The binder covers a patch of acylphosphatase from Methanomicrobiales where a helix lies beside the edge of a sheet, offering both charged and nonpolar side chains. This binder is a nanobody, with three variable loops (CDR1 to CDR3) on a framework. Every structure here is computed, and every outcome is a judgment of a modelled interface rather than a measurement.

Target sequence: MERITAIARGRVQGVGYRHFVETCARATGVHGYVKNLPDGSVEMVAESSPASLSDFIRYAHARDNPGIHVEQIDVSPGPATGEYRGFRVEW

Starting binder: QVQLVESGGGLVQAGGSLRLSCAASGFSSGAYGMAWYRQAPGKEREWVAAISSSGGSTKYADSVKGRFTISRDNAKNTVYLQMNSLKPEDTAVYYCYVRGDDFYWGQGTQVTVSA

Predicted complex (target, then binder):
Amino acid sequence: MERITAIARGRVQGVGYRHFVETCARATGVHGYVKNLPDGSVEMVAESSPASLSDFIRYAHARDNPGIHVEQIDVSPGPATGEYRGFRVEW
Amino acid sequence: QVQLVESGGGLVQAGGSLRLSCAASGFSSGAYGMAWYRQAPGKEREWVAAISSSGGSTKYADSVKGRFTISRDNAKNTVYLQMNSLKPEDTAVYYCYVRGDDFYWGQGTQVTVSA
């Protein structure tokens, strides 16, 4: 079980990215949340196996979504807490 | 192929200091967040410290806060763990861990702290 905190930067707010990330989480079975930050970036916290998190991060780049442009995802690995039961969009 | 090489381990007396390095090679793309883990004999591997891929965020396990400092030199693709005020309970094999799109473990370096 691994936890990551990831900050996505680019054209990621106001373009459906949080919903897209929720879809990525459902497809990969990761738990956590996604929310917009005041600086225009998007924060993701995800817990799962290392392999599932790799799939999640790869999908979260949104490379096949022309309305979304992820320039960078800044990732920090950490210990899983087990506190999340699903994946939610936060406000 | 990505390779992680830890160095800087060794034998040190309690109260001493060591600086671990983790040099990454074979990266073809992407920035990586990095962490140090440790495993003492007969115990599970535990997370010690992490630094984000940009270097802008650091976190520490409570057992090492105030004594250990993680840092990175992106020009050298190297992460450091400065370990001060070492205690016998810090004795373990220390592993470097990289997390980006993929993940990789180093081979480990032994740290032994004698009383």
């Amino acid at each position: 079980m691994e936890r990551i905190t990831a900050i996505a930067r680019g054209r990621v707010q106001g373009v459906g990215y949080r919903h897209f990330v929720e879809t990525c989480a459902r497809a990969t079975g990761v738990h956590g949340y996604v929310k917009n930050l005041p600086d225009g970036s998007v924060e993701m916290v995800a817990e799962s196996s290392p392999a599932s998190l790799s799939d999640f991060i790869r999908y979260a780049h949104a490379r096949d979504n022309p309305g979304i442009h992820v320039e960078q995802i800044d990732v920090s690995p950490g210990p899983a807490t087990g506190e999340y039961r699903g994946f939610r969009v936060e406000w | 192929q990505v390779q992680l090489v830890e160095s800087g381990g060794g034998l040190v007396q309690a109260g001493g200091s060591l600086r671990l390095s983790c040099a990454a090679s074979g990266f073809s793309s992407g920035a990586y967040g990095m962490a140090w883990y440790r495993q003492a004999p007969g115990k599970e591997r535990e997370w010690v410290a992490a630094i984000s891929s940009s270097g802008g965020s650091t976190k520490y396990a409570d057992s090492v806060k105030g004594r250990f400092t993680i840092s990175r030199d992106n020009a050298k693709n190297t992460v450091y763990l400065q370990m001060n005020s070492l205690k016998p309970e810090d004795t373990a094999v220390y592993y470097c861990y990289v997390r980006g799109d993929d993940f990789y473990w180093g081979q480990g370096t032994q740290v032994t702290v004698s009383a």

Numbering runs sequentially along each chain, without an antibody scheme. Each round swaps binder residues in the incumbent, the best design so far.

## Round 1: CDR2 and CDR3

Binder I51 and S54 graze the target, Y97 hydrogen-bonds to target E2 and packs on P77, and D102 forms a salt bridge with target R58. What do I51N, S54G, Y97F and D102E do to predicted binding?

They impair it severely, leaving no reliable pose. Phenylalanine lacks the hydroxyl that reaches E2, a possible cost, though any of the swaps could contribute.

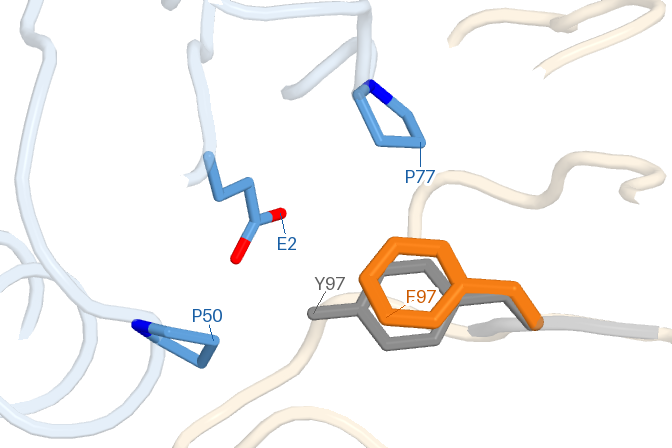
Y97F laid onto the earlier pose near target E2, P50 and P77, with the old side chain gray, the new one orange and target residues blue. These views use one predicted model apiece and draw its polar contacts as dashes; the discussion ignores those that don't recur across predictions.

## Round 2: beside the strand

Binder G33 brushes target V75 and P77, A50 rests on P77, and S53 hydrogen-bonds to D74. How do G33S, A50Y and S53D look for binding?

Very poor in the prediction, which finds no convincing placement. Tyrosine may crowd P77, and aspartate may repel the acidic D74.

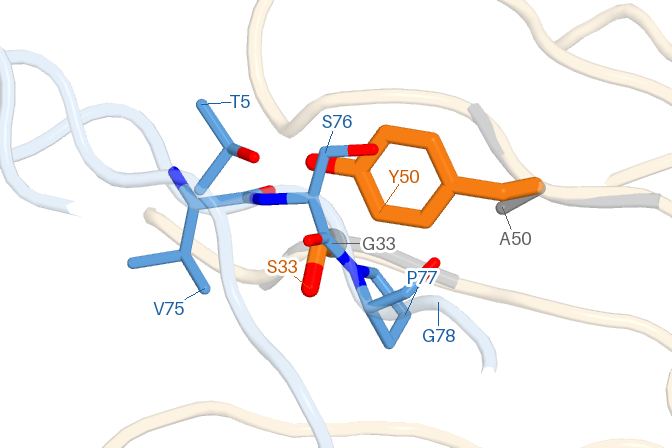
A50Y and G33S laid onto the earlier pose, by target V75, S76 and P77.

## Round 3: larger side chains

Binder M34, S54 and G100 only skim target P77, D74 and I57, respectively. Is predicted binding worse or better with M34Y, S54R and G100L?

Worse. R54 gains a salt bridge to target D74 but sits near the positive R9, which may offset it. The other two add no contact, and binder S53 loses a bond to D74.

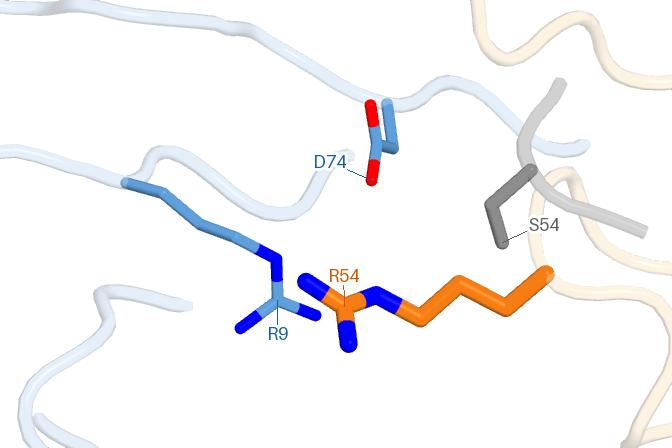
S54R with target R9 and D74.

## Round 4: position 51

Binder I51, in CDR2, makes only glancing contact with target S76. After I51N, how well is the binder expected to bind?

Better than before, so this becomes the incumbent. N51 itself touches no more, but binder S52 now hydrogen-bonds to target D74 and binder S54 packs against it. The benefit seems indirect, perhaps through loop shape.

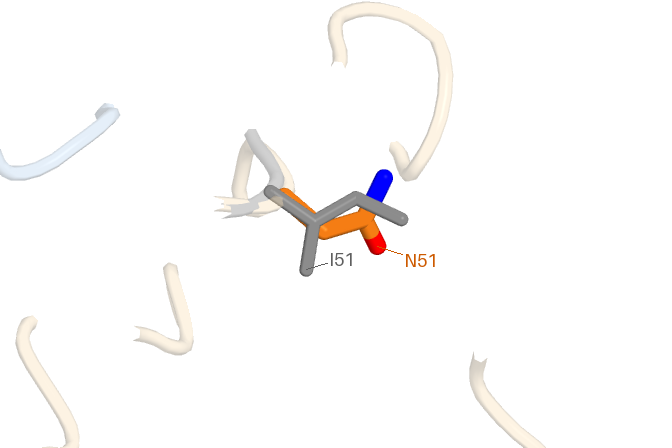
I51N, with no target residue close enough to draw.

## Round 5: hydroxyl groups

Binder S53 bonds to target D74 and the V75 backbone, while G56 has no steady partner. D101 packs on target R58 and bonds through its backbone to target S54. Can a variant with S53T, G56S and D101S out-bind the incumbent?

Yes, in the prediction, and all three carry forward. T53 keeps its backbone bonds and packs on D74, S56 adds a hydrogen bond to D74, and S101 keeps only the backbone bond. Surrounding the carboxylate with hydrogen-bond donors plausibly helps, though no swap is isolated.

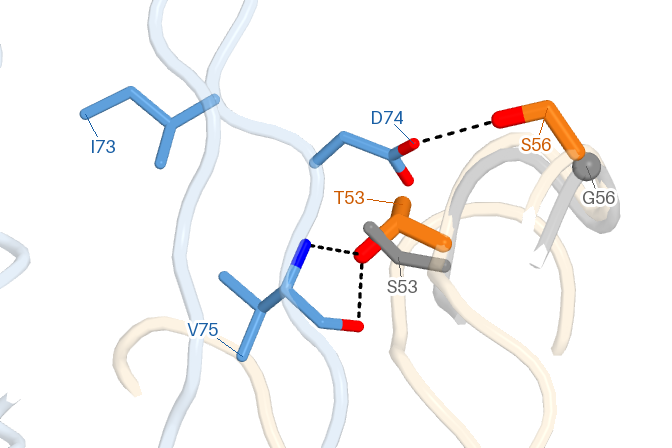
S53T and G56S beside target I73, D74 and V75.

## Round 6: position 99

Binder R99, in CDR3, salt-bridges target E2, hydrogen-bonds to target S54 and the P50 backbone, and packs on I4, V75 and P77. What does R99I do to predicted binding?

It weakens it greatly. I99 packs on target I4, L53, I57 and P77, and binder Y37 replaces Y97 as the partner of E2. In this setting, the new packing apparently fails to repay the lost polar bonds.

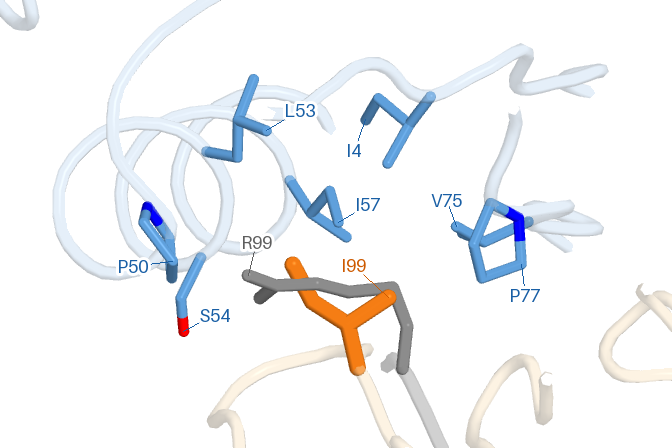
R99I among target I4, L53, I57 and P77.

## Round 7: polar side chains

Binder T53 and S54 bond to target D74, Y97 to E2, and the S101 backbone to target S54. How do T53V, S54R, Y97F and S101G look?

Predicted binding deteriorates sharply, with no trustworthy pose. Every swap removes a hydroxyl, so polar contacts may fail in several places together.

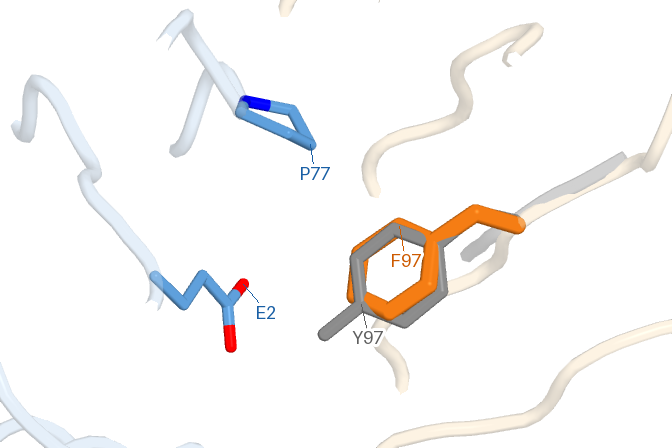
Y97F laid onto the earlier pose beside target E2 and P77.

## Round 8: across all three loops

Binder A35 packs on target P77, N51 grazes V75, S52 bonds to D74, and F103 lies on P50. Is modelled binding worse or better with A35S, N51V, S52G and F103R?

Much worse. R103 still packs on P50, but S35 loosens from P77, G52 cannot bond to D74 as serine does, and binder T53 loses backbone bonds to D74 and V75. A weaker hold on the strand is a likely cause.

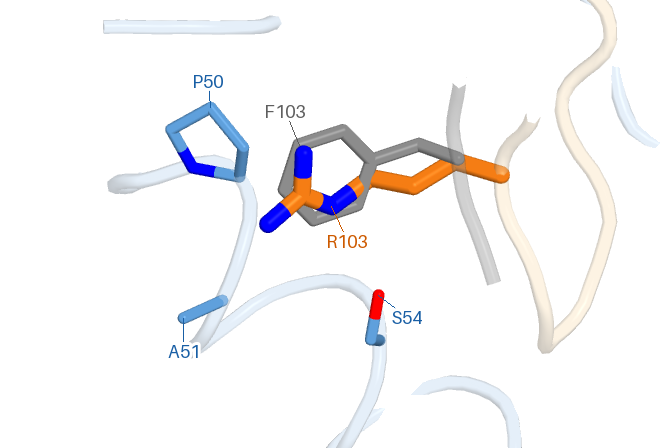
F103R near target P50, A51 and S54.

## Round 9: around the target's acids

Binder T53 and S56 engage target D74, Y97 engages E2 and P77, and S101 bonds to target S54. After T53N, S56H, Y97I and S101G, how well should the binder bind?

Probably far less well, as no dependable pose emerges. Larger residues may fit poorly around D74, and isoleucine offers neither tyrosine's ring nor its hydroxyl.

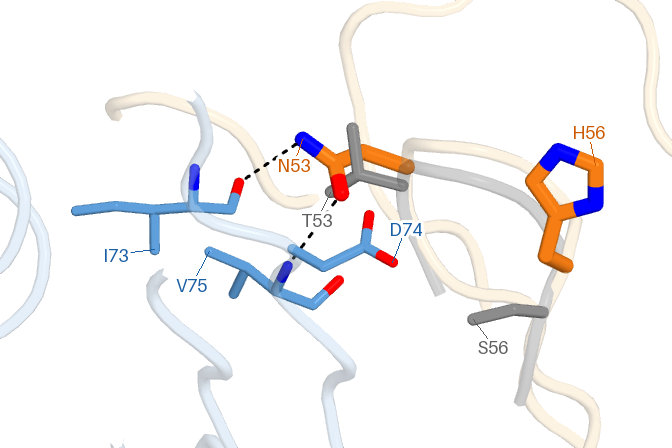
T53N and S56H near target I73, D74 and V75.

## Round 10: aromatic rings

Binder A50 rests on target P77 and binder S54 bonds to D74, while R99 holds E2 and joins S101 against the helix. Can A50S, S54Y, R99F and S101Y together beat the incumbent?

No, predicted binding falls short. S50 bonds to the P77 backbone, Y54 packs on target Q72 to D74, F99 on I4 and the helix, and Y101 on I57, R58 and H61. These gains may not cover the lost E2 salt bridge and the lost serine bond to D74.

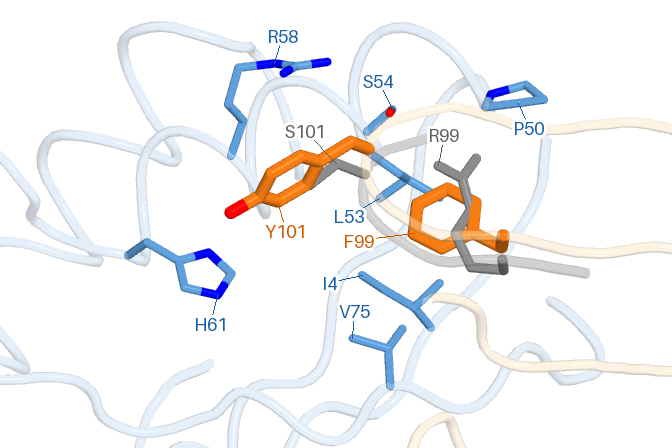
R99F and S101Y with target I4, L53, R58 and H61.

## Round 11: position 103

Binder F103 packs on target P50 in the helix. What does F103Y do to predicted binding?

It leaves it about unchanged, and the incumbent stays. The ring still covers P50, and the added hydroxyl finds no evident partner.

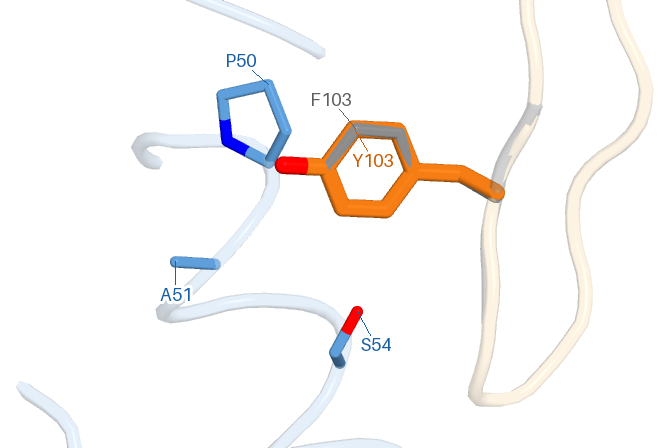
F103Y beside target P50, A51 and S54.

## Round 12: leucine at 99

Binder R99 still links target E2, the helix and the strand. How does R99L look?

Very poor, with a large predicted drop. L99 packs only on target S54, so it seems to surrender arginine's bonds while filling little of the space, even though binder Y37 picks up E2.

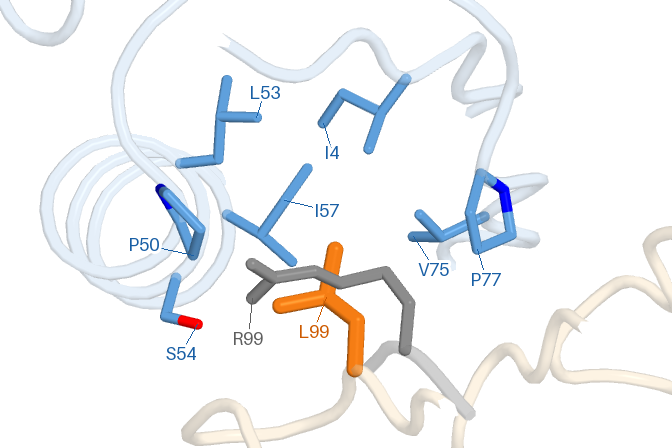
R99L among target I4, L53, S54 and I57.

## Round 13: nonpolar swaps

Binder Y32 has no steady contact, M34 and N51 skim target P77 and V75, and R99 pairs with E2. Is predicted binding worse or better with Y32F, M34A, N51I and R99F?

Far worse. F99 packs on target I4, S54, I57, V75 and P77, while the other three remain peripheral. Binder A35 and W47 lose contacts with P77 and G78, suggesting that the ring may shift the binder.

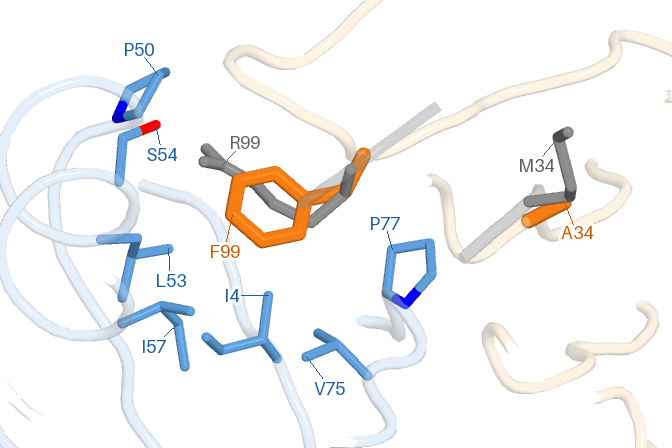
R99F and M34A with target I4, I57, V75 and P77.

## Round 14: mostly CDR3

Binder S56 bonds to target D74, R99 to E2 and S101 to target S54, while D102 brushes the helix. After S56N, R99N, S101A and D102G, how well is binding expected to hold?

Far less well, and the binder has no credible pose. Asparagine at 99 offers neither arginine's charge nor much nonpolar surface, which may contribute.

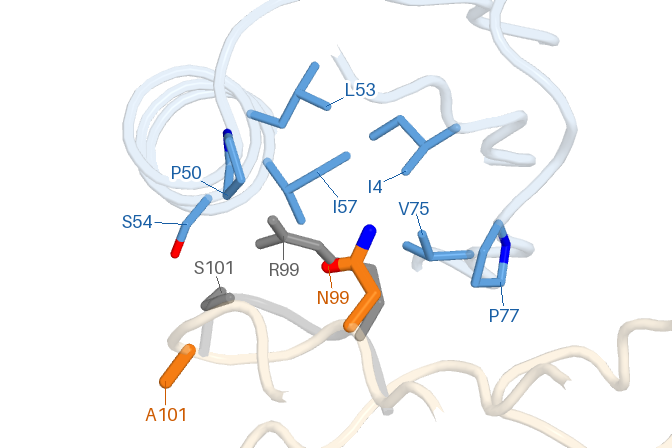
R99N and S101A near target I4, S54 and I57.

## Round 15: position 101

Binder S101 bonds to target S54 through its backbone. Can the S101P variant out-bind the incumbent?

No, the predictions roughly tie, and serine stays. P101 keeps that bond, adds one to target R58, and packs on I57 and R58. The contacts do not explain why this brings no gain.

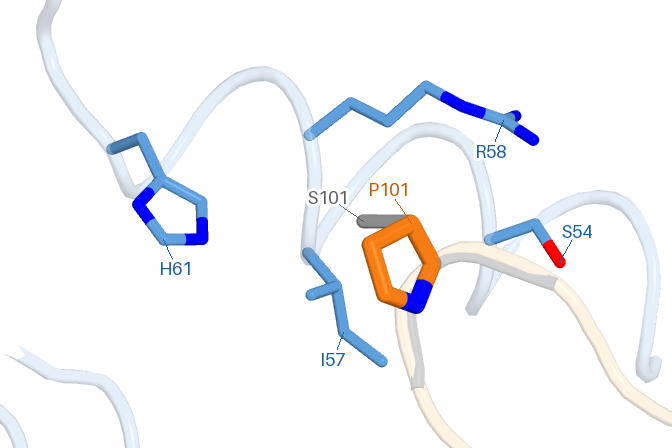
S101P against target S54, I57, R58 and H61.

## Round 16: within CDR2

Binder S54 bonds to target D74, while N51 and G55 graze V75 and D74. What do N51V, S54G and G55V do to predicted binding?

They impair it. None of the new residues holds a steady contact, and binder S52, T53 and S56 also lose bonds to D74. Valine in place of flexible G55 may distort the turn that presents them.

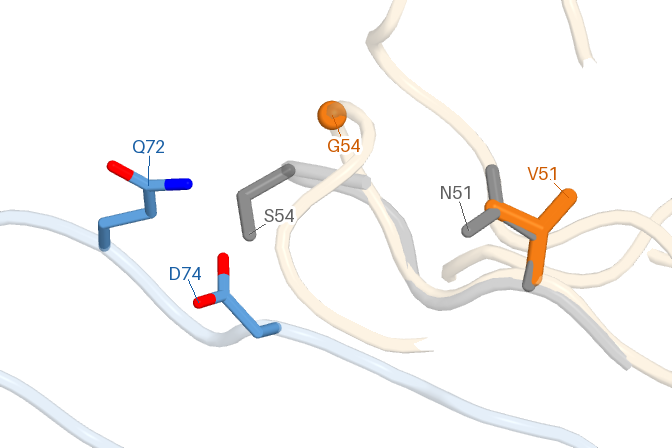
S54G and N51V near target Q72 and D74.

## Round 17: familiar swaps combined

Binder M34 and N51 skim the target's strand, R99 pairs with E2, and F103 covers P50. How do M34A, N51I, R99I and F103Y look?

Promising: predicted binding improves, and all four enter the incumbent. I99 packs on target I4, L53, S54, I57 and P77, Y103 covers P50 and A51, and binder Y37 takes over E2. A34 and I51 stay marginal.

R99I alone makes similar contacts yet fares far worse, so contacts do not explain the reversal. Residues 34 and 51 may change how the loops sit, but the gain belongs to the combination.

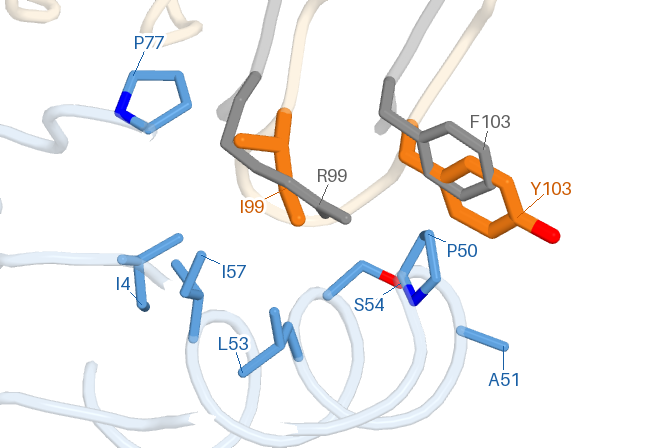
R99I and F103Y with target I4, P50, A51, L53 and I57.

## Round 18: bulk in two loops

Binder S52 and T53 bond to target D74, with T53 also holding the V75 backbone. Binder S57 and G100 graze the strand and helix. Is predicted binding worse or better with S52G, T53W, S57L and G100Y?

Worse. L57 packs on target I7, D74 and S76, and Y100 on I57, H61, I73 and V75. However, the bonds from 52 to D74 and from 53 to V75 vanish, which may outweigh the added packing.

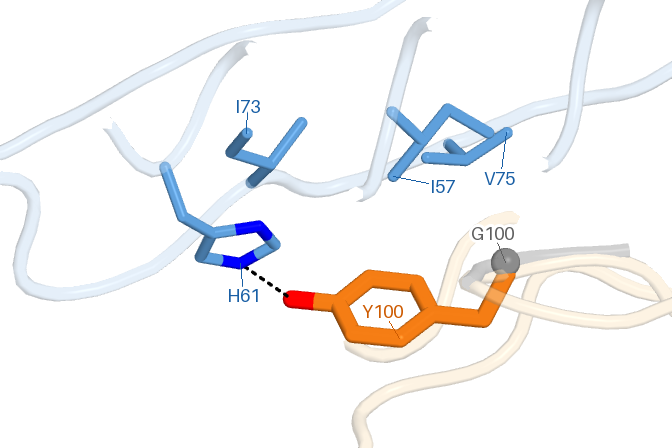
G100Y among target I57, H61, I73 and V75.

## What the target wants

The best design comes from round 17 and is predicted to bind far better than the start, with a confidently modelled interface. It carries M34A, S53T, G56S, R99I, D101S and F103Y, with I51 restored.

Final binder: QVQLVESGGGLVQAGGSLRLSCAASGFSSGAYGAAWYRQAPGKEREWVAAISTSGSSTKYADSVKGRFTISRDNAKNTVYLQMNSLKPEDTAVYYCYVIGSDYYWGQGTQVTVSA

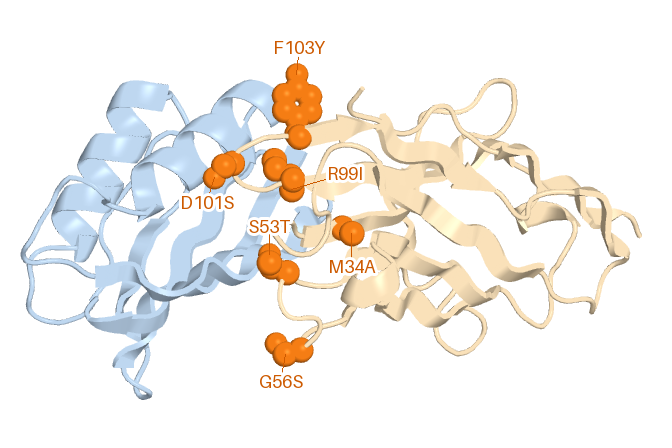
The final complex, with the target pale blue, the binder pale orange and side chains that differ from the start as orange spheres.

The predictions favor small hydroxyl residues at binder 52, 53, 54 and 56, gathered around target D74, with backbone pairing to V75. Target P77 is met by small A35 and A50 and by Y97, while framework W47 covers G78 and P79 and Y37 bonds to E2.

Between helix and sheet, binder 99 does well as arginine, paired with E2, or as isoleucine, packed on I4, L53 and I57, though isoleucine succeeds only with accompanying swaps. Position 103 accepts phenylalanine or tyrosine over target P50, and 101 accepts serine or proline.

The predictions discourage bulk, charge or glycine replacing the hydroxyl residues around D74, and replacing Y97, although that evidence comes from combined swaps. They also disfavor trading established polar bonds for extra packing without testing the whole combination.